Interviewer: How does an antibody grip a surface where acidic side chains crowd around exposed hydrophobic ones? That is the problem at this site on a response regulator from Xanthocytophaga.

The target sequence: MSSENPFFILVAEDDPDDQDILQILLDTHFPQWHYHIVNNGQLLIDYLSNKTPQPFPVSLVLIDINMPVKDGIETLKSLRTMIEYKYLPVVAFSTSGNKWMEDTFMKAGGNAYLQKPDKLEQMVYVLSQLPELIKKTGNK

The starting VH and VL, each numbered sequentially: VH: EVQLEESGPELVKPGASVKISCKASGYSYTGRMINWLRQKPGQGLEWIGWVATRYTLYNEKFKDKATLTADTSSSIVYMHLSSLTSDDNAVYFCTRRSRGRHKVYWGEGTLLTVSS VL: DILMTQTPLSLPVSLGDQASISCRSSQSLQRNGIYTYFEWYLQKPGQSPTLLIYKVSNRFSGVPDRFSGSGSGTDFTLKISRVEAEDLGVYYCFQLFDLRRTFGAGTKLEVK

Backbone model:
């Protein structure tokens, strides 16, 4: 029994296959976590800006860099202008290991840059690391 | 309207390999997860695996028999079947599910005949 | 893998009869108490399979209301209130709970 808020991940991911894979893996291996998946960065901003109370505070944003409409770096920059989310952990989840993109994301106020694994069986391990990233950024 | 066009029937010798294709057409190109199924004559449906943008997953039974690949630029997926025997005689289907809709698109099936 | 066990494997009926087909999964297909990843398909002779029922009890577009699905967790049932000739064929249950897909062995509905 827990009276504390669950670990809640807000995900921006535009690829429907990656959404379905994440949803199944999160439900199967992390049933105690809460998550919500939106299709792009603008929808992520809209979700956080909704005046309707969320069921739990968002613990971490997991964001794909390469999205249509509003990309991951643009989304991060928008979040960092919102006083309520100035310190919200934002982690990139990208197919690219490009050093320039990682540096740009981190300079824009990102908290970590994770590469999507080459093999599906590695995904559960990668996802399992997310709570530790809160501890590294936990200056609240 | 999404359609899945499979390559035509194949007649091959034992020990050979074959490559079956499945081309998606229509305006709904988002999501590319294609499942492959096998149906031997008079038998039920077996799931072989799926291929998506970044990942593939195989039924363990087919892990050494089938290789699934995708050409992301053309919306074509391929199934390579190796070391063919008469046990591989079947119709092979590709299928795709429309996201957010409960609509499943089926290829017409590719008949594979392995004969000595 | 999640095993899907259908019973019976053959179901002879007279037209107009009620028919009932059972499917049991080796583990629960229900996620978070809300969504159950279970479907029924019909394959008529010489055709590709077609979706009948999704999420246990929801009829796909164009499926007659004589078809009904029920169940929860691991035990699922498809009922046909009055079998018609167009209903003959092989019925498959199907799970999409995890990333691996599984069909039941099939139930052949045929005239006795």

Designer: Hydrophobic groups need covering, and carboxylates need polar partners if they lose their water. Every structure and binding outcome here is predicted from modeled complexes, not measured.

Interviewer: What happens with VH T30S and Y55R?

Designer: Together they are predicted to destabilize the complex greatly, leaving no reliable pose. VH T30 only grazes target P16, but Y55, in CDR-H2, hydrogen-bonds to the target's P117 backbone and rests against K119, L120 and M123. Arginine probably suits that largely nonpolar patch poorly.

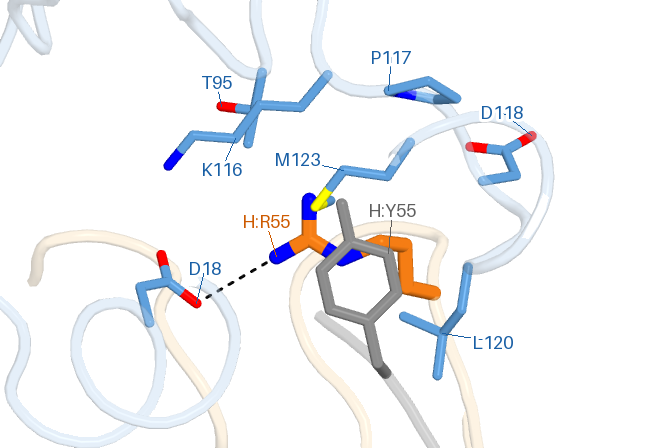
VH Y55R near target P117, L120 and M123, with the old side chain gray, the new orange and the target blue. These views use one predicted model apiece and draw its polar contacts as dashes; the text goes by what most predictions agree on, which may be fewer bonds.

Interviewer: And VH T53F and T56R with VL F97M?

Designer: That scores far below the start, and its placement is uncertain. VH T56 and VL F97 hardly meet the target, whereas VH T53 hydrogen-bonds to target D15, which phenylalanine's side chain cannot do.

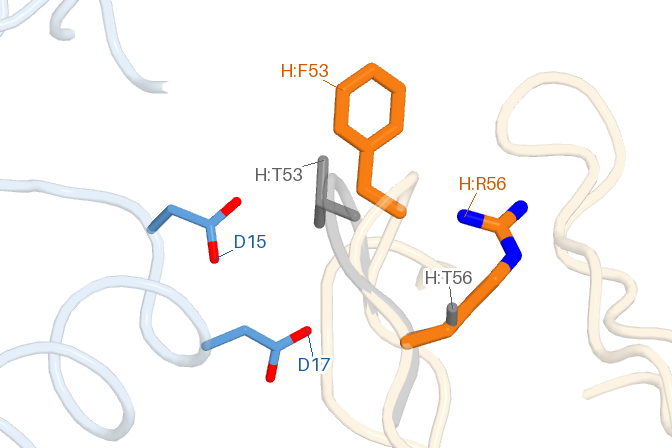
VH T53F and T56R overlaid on the earlier pose, near target D15 and D17.

Interviewer: VH Y55I with VL L99V?

Designer: Predicted binding is sharply reduced, with no dependable structure. VL L99, in CDR-L3, nestles among the target's helical residues I21, I24, L25 and L120. Valine may fall short there, while isoleucine lacks the tyrosine's ring and hydroxyl.

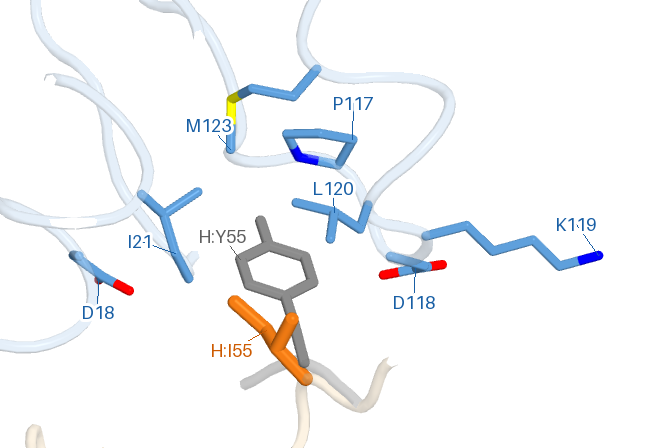
VH Y55I overlaid on the earlier pose, near target P117 and L120.

Interviewer: What about VH Y29S and VL R31K?

Designer: The calculation favors this variant, making it the current lead. VH position 29 makes no lasting contact either way. In CDR-L1, the arginine lies against target D27 and hydrogen-bonds to T28; lysine lies against both and bonds to T28's backbone. It may fit better while keeping positive charge near the acid.

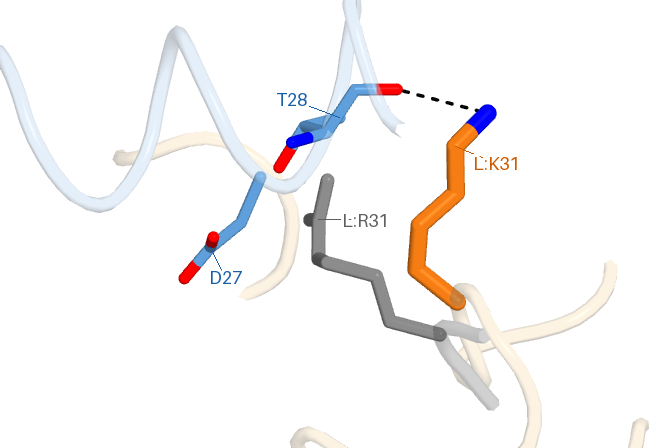
VL R31K beside target D27 and T28.

Interviewer: From there, VH T53V and Y55H?

Designer: They are heavily disfavored by the calculation, and no convincing pose emerges. In the current lead, VH T53 hydrogen-bonds to target D15 and D17. Valine keeps its shape but loses its hydroxyl, and histidine probably cannot match tyrosine's reach toward target P117.

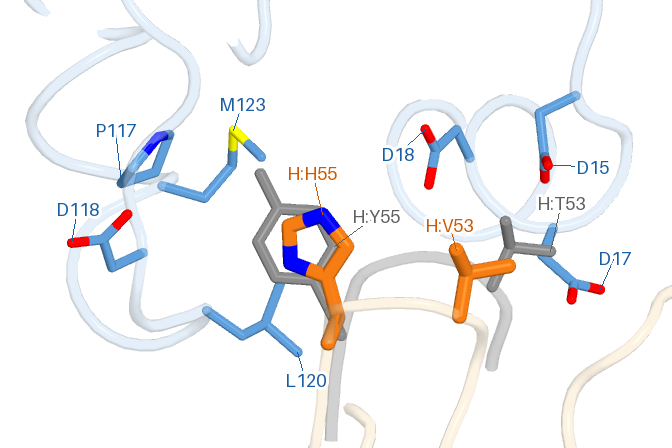
VH Y55H and T53V overlaid on the earlier pose, near target D15, D17 and P117.

Interviewer: VH Y55V with VL L99A?

Designer: This scores far below the current lead, without a trustworthy pose. Both side chains bordering target L120 shrink, plausibly leaving the hydrophobic patch poorly covered.

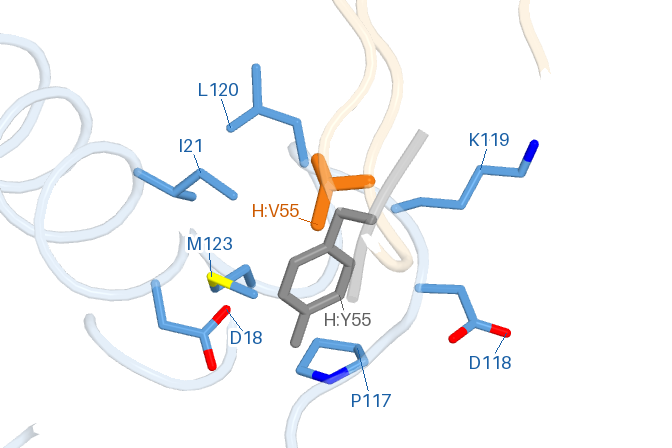
VH Y55V near target I21, P117 and L120.

Interviewer: How about VH R101T with VL Y37R and D98T?

Designer: Predicted binding is improved, and the current lead takes all three. VL Y37 has no steady partner, but arginine there leans on target I24 and forms a salt bridge with D27. VL D98T gives up contact with target T28 and a hydrogen bond to H29, merely brushing I24. VH position 101 stays unengaged. The new charge pair is a plausible cause, though it is not isolated.

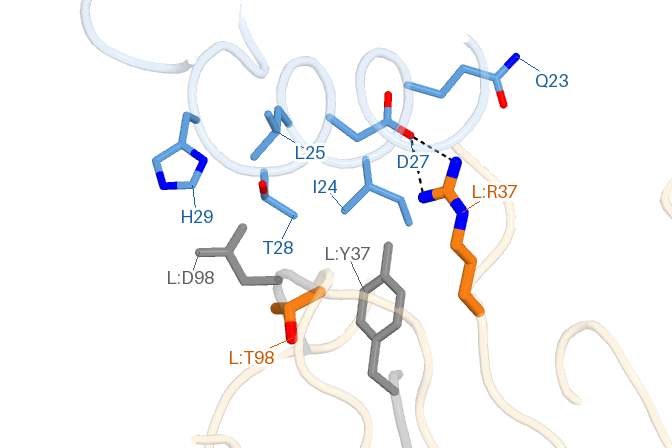
VL D98T and Y37R near target I24, D27, T28 and H29.

Interviewer: VH Y55L and L57Y, plus VL R37Q?

Designer: The calculation strongly disfavors them. VL Q37 loses the salt bridge. VH L55 touches target I21, D118 and K119, giving up L120, M123 and the P117 bond, which VH R54 picks up. VH position 57 still meets target L120, but VH T53 releases D15.

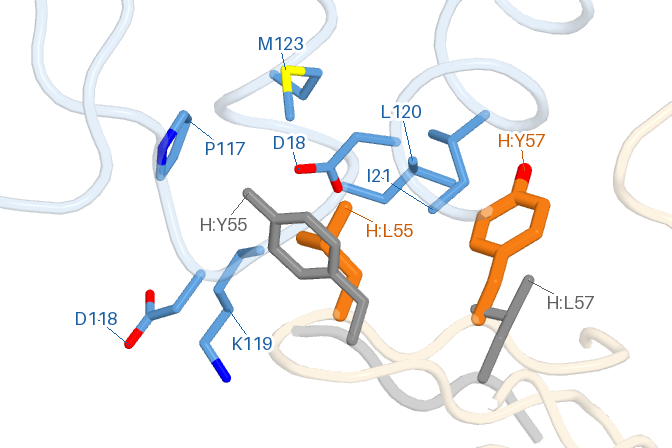
VH Y55L and L57Y near target I21, K119 and L120.

Interviewer: VH M33Y and L57V with VL N32L?

Designer: These are predicted to destabilize the complex substantially. The pose shifts: VH position 33 trades its backbone bond to target D17 for tyrosine bonds to D17 and D20, VH V57 leaves L120, and VL L32, formerly near P31, reaches H36 and Y47. The VH T53 bond to target D15 and the VH R54 salt bridge to D18 disappear, so the new contacts apparently cannot compensate.

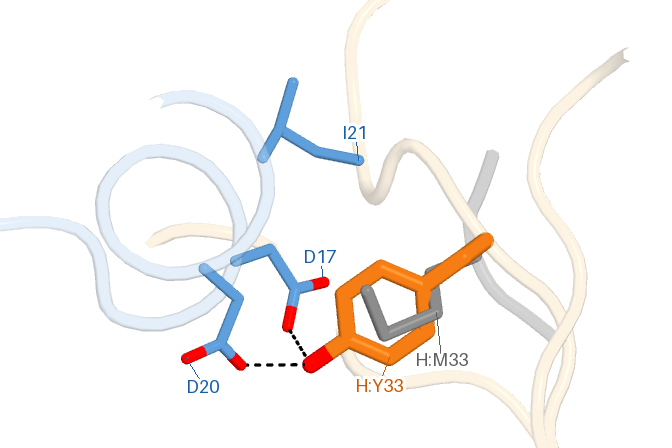
VH M33Y beside target D17, D20 and I21.

Interviewer: VH M33I with VL R37Y and F97W?

Designer: Predicted binding falls steeply. VH I33 keeps the backbone bond to target D17, and VL W97 contacts T28 as phenylalanine does. But VL Y37 offers target D27 a hydrogen bond in place of a salt bridge, and VH T53 loses D15. Either loss could matter.

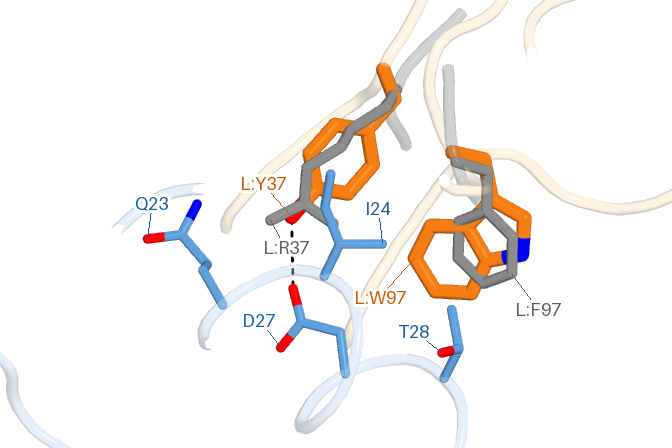
VL R37Y and F97W near target I24, D27 and T28.

Interviewer: VL L99Q and R101G?

Designer: The pair scores far below the current lead. VL Q99 gains a hydrogen bond to target H29 but loses I21, and an amide among leucines is probably costly. Glycine removes the glancing contact of VL R101 with target I24. VH T53 and R99 also lose target D15 and P16, respectively.

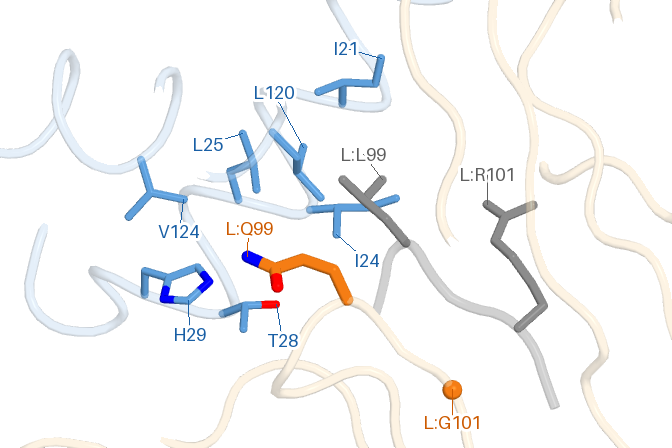
VL L99Q and R101G near target I21, I24, L25 and H29.

Interviewer: VH R32F and Y55E with VL R101K?

Designer: Predicted binding is greatly reduced, and the pose is unresolved. VH R32 bonds to target D17 through its backbone, which phenylalanine could retain, and the VL change is conservative. I suspect the glutamate, a charge replacing a ring beside target L120 and M123.

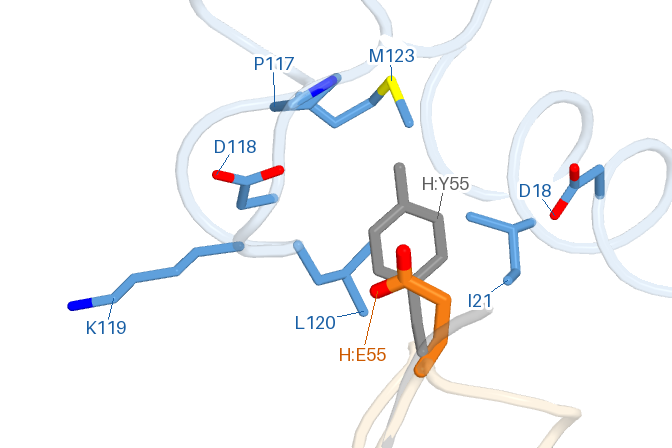
VH Y55E overlaid on the earlier pose, near target D118, L120 and M123.

Interviewer: VH L57F and VL L96Y?

Designer: Predicted binding is essentially unchanged, so the current lead stays. VH position 57 still rests on target L120, and VL position 96 still skims I24. The rings seem tolerated but find no new partners.

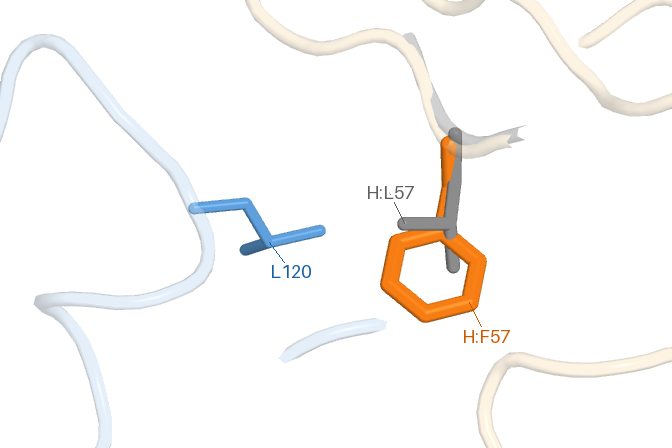
VH L57F beside target L120.

Interviewer: VH R99V with VL I34L and T98M?

Designer: This variant is strongly disfavored by the calculation. VH R99, in CDR-H3, contacts target P16, hydrogen-bonds to Q19 and pairs with D20; losing that may unseat the antibody. It adopts another pose, with VH V99 on target T95, the previously free VL L34 on I37, V38 and N39, and VL M98 just reaching Q23.

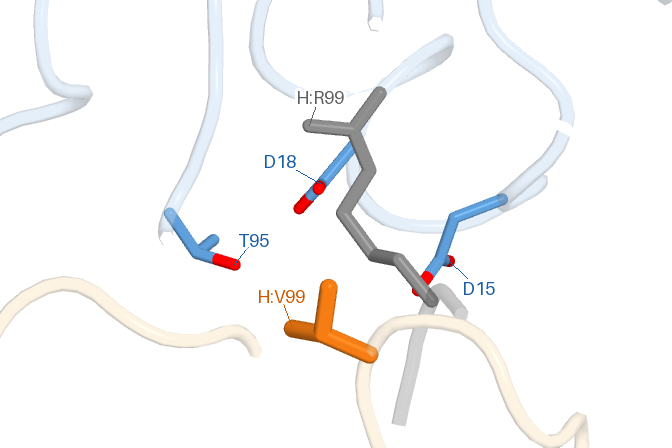
VH R99V near target D15, D18 and T95.

Interviewer: VH S98D and VL F97W?

Designer: They are predicted to stabilize the complex and are carried forward. The larger VL ring extends its contact from target T28 to D27, which may help, although it also appears in a much poorer variant. VH position 98 has no stable contact before or after, so contacts cannot explain its role.

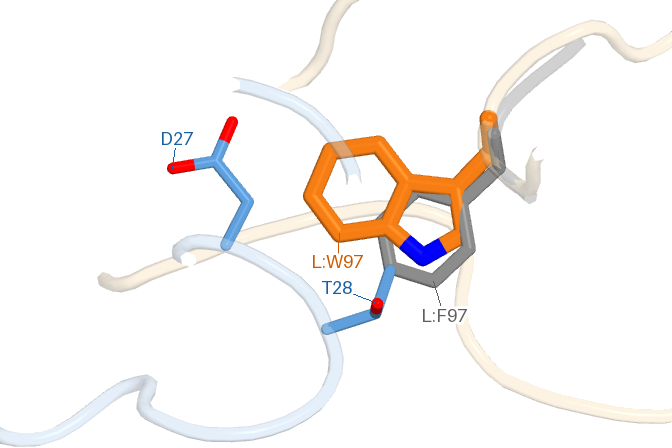
VL F97W beside target D27 and T28.

Interviewer: Which design comes out best overall?

Designer: That last one, which scores far above the start with a confidently modeled interface. It carries VH Y29S, S98D and R101T, and VL R31K, Y37R, F97W and D98T.

Its sequence: VH: EVQLEESGPELVKPGASVKISCKASGYSSTGRMINWLRQKPGQGLEWIGWVATRYTLYNEKFKDKATLTADTSSSIVYMHLSSLTSDDNAVYFCTRRDRGTHKVYWGEGTLLTVSS VL: DILMTQTPLSLPVSLGDQASISCRSSQSLQKNGIYTRFEWYLQKPGQSPTLLIYKVSNRFSGVPDRFSGSGSGTDFTLKISRVEAEDLGVYYCFQLWTLRRTFGAGTKLEVK

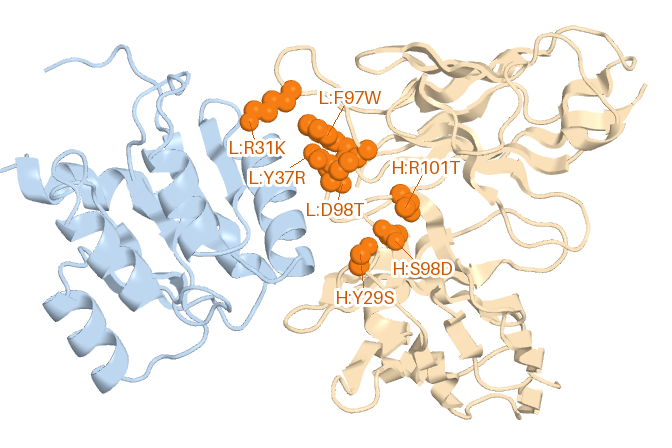
The final complex, with the target pale blue, the binder pale orange and changed side chains as orange spheres.

Interviewer: So what does this target want?

Designer: The predictions favor hydrophobic cover for target I21 and L120, supplied by VH W50, VH L57 and VL L99, and a tyrosine at VH 55 that both packs and bonds to the target's P117 backbone. Around these, they favor positive side chains: VH R54 for target D18, VH R99 for D20, and VL K31 and R37 for D27, with VL W97 alongside. The backbone of VH R32 and M33 holds target D17.

Since the changes come in groups, individual blame is inferred. Still, the predictions argue against replacing VH Y55, shortening VL L99 or making it polar, and removing the arginines that pair with acids. They also favor keeping the hydroxyl of VH T53, although its bond to target D15 is absent from the final model.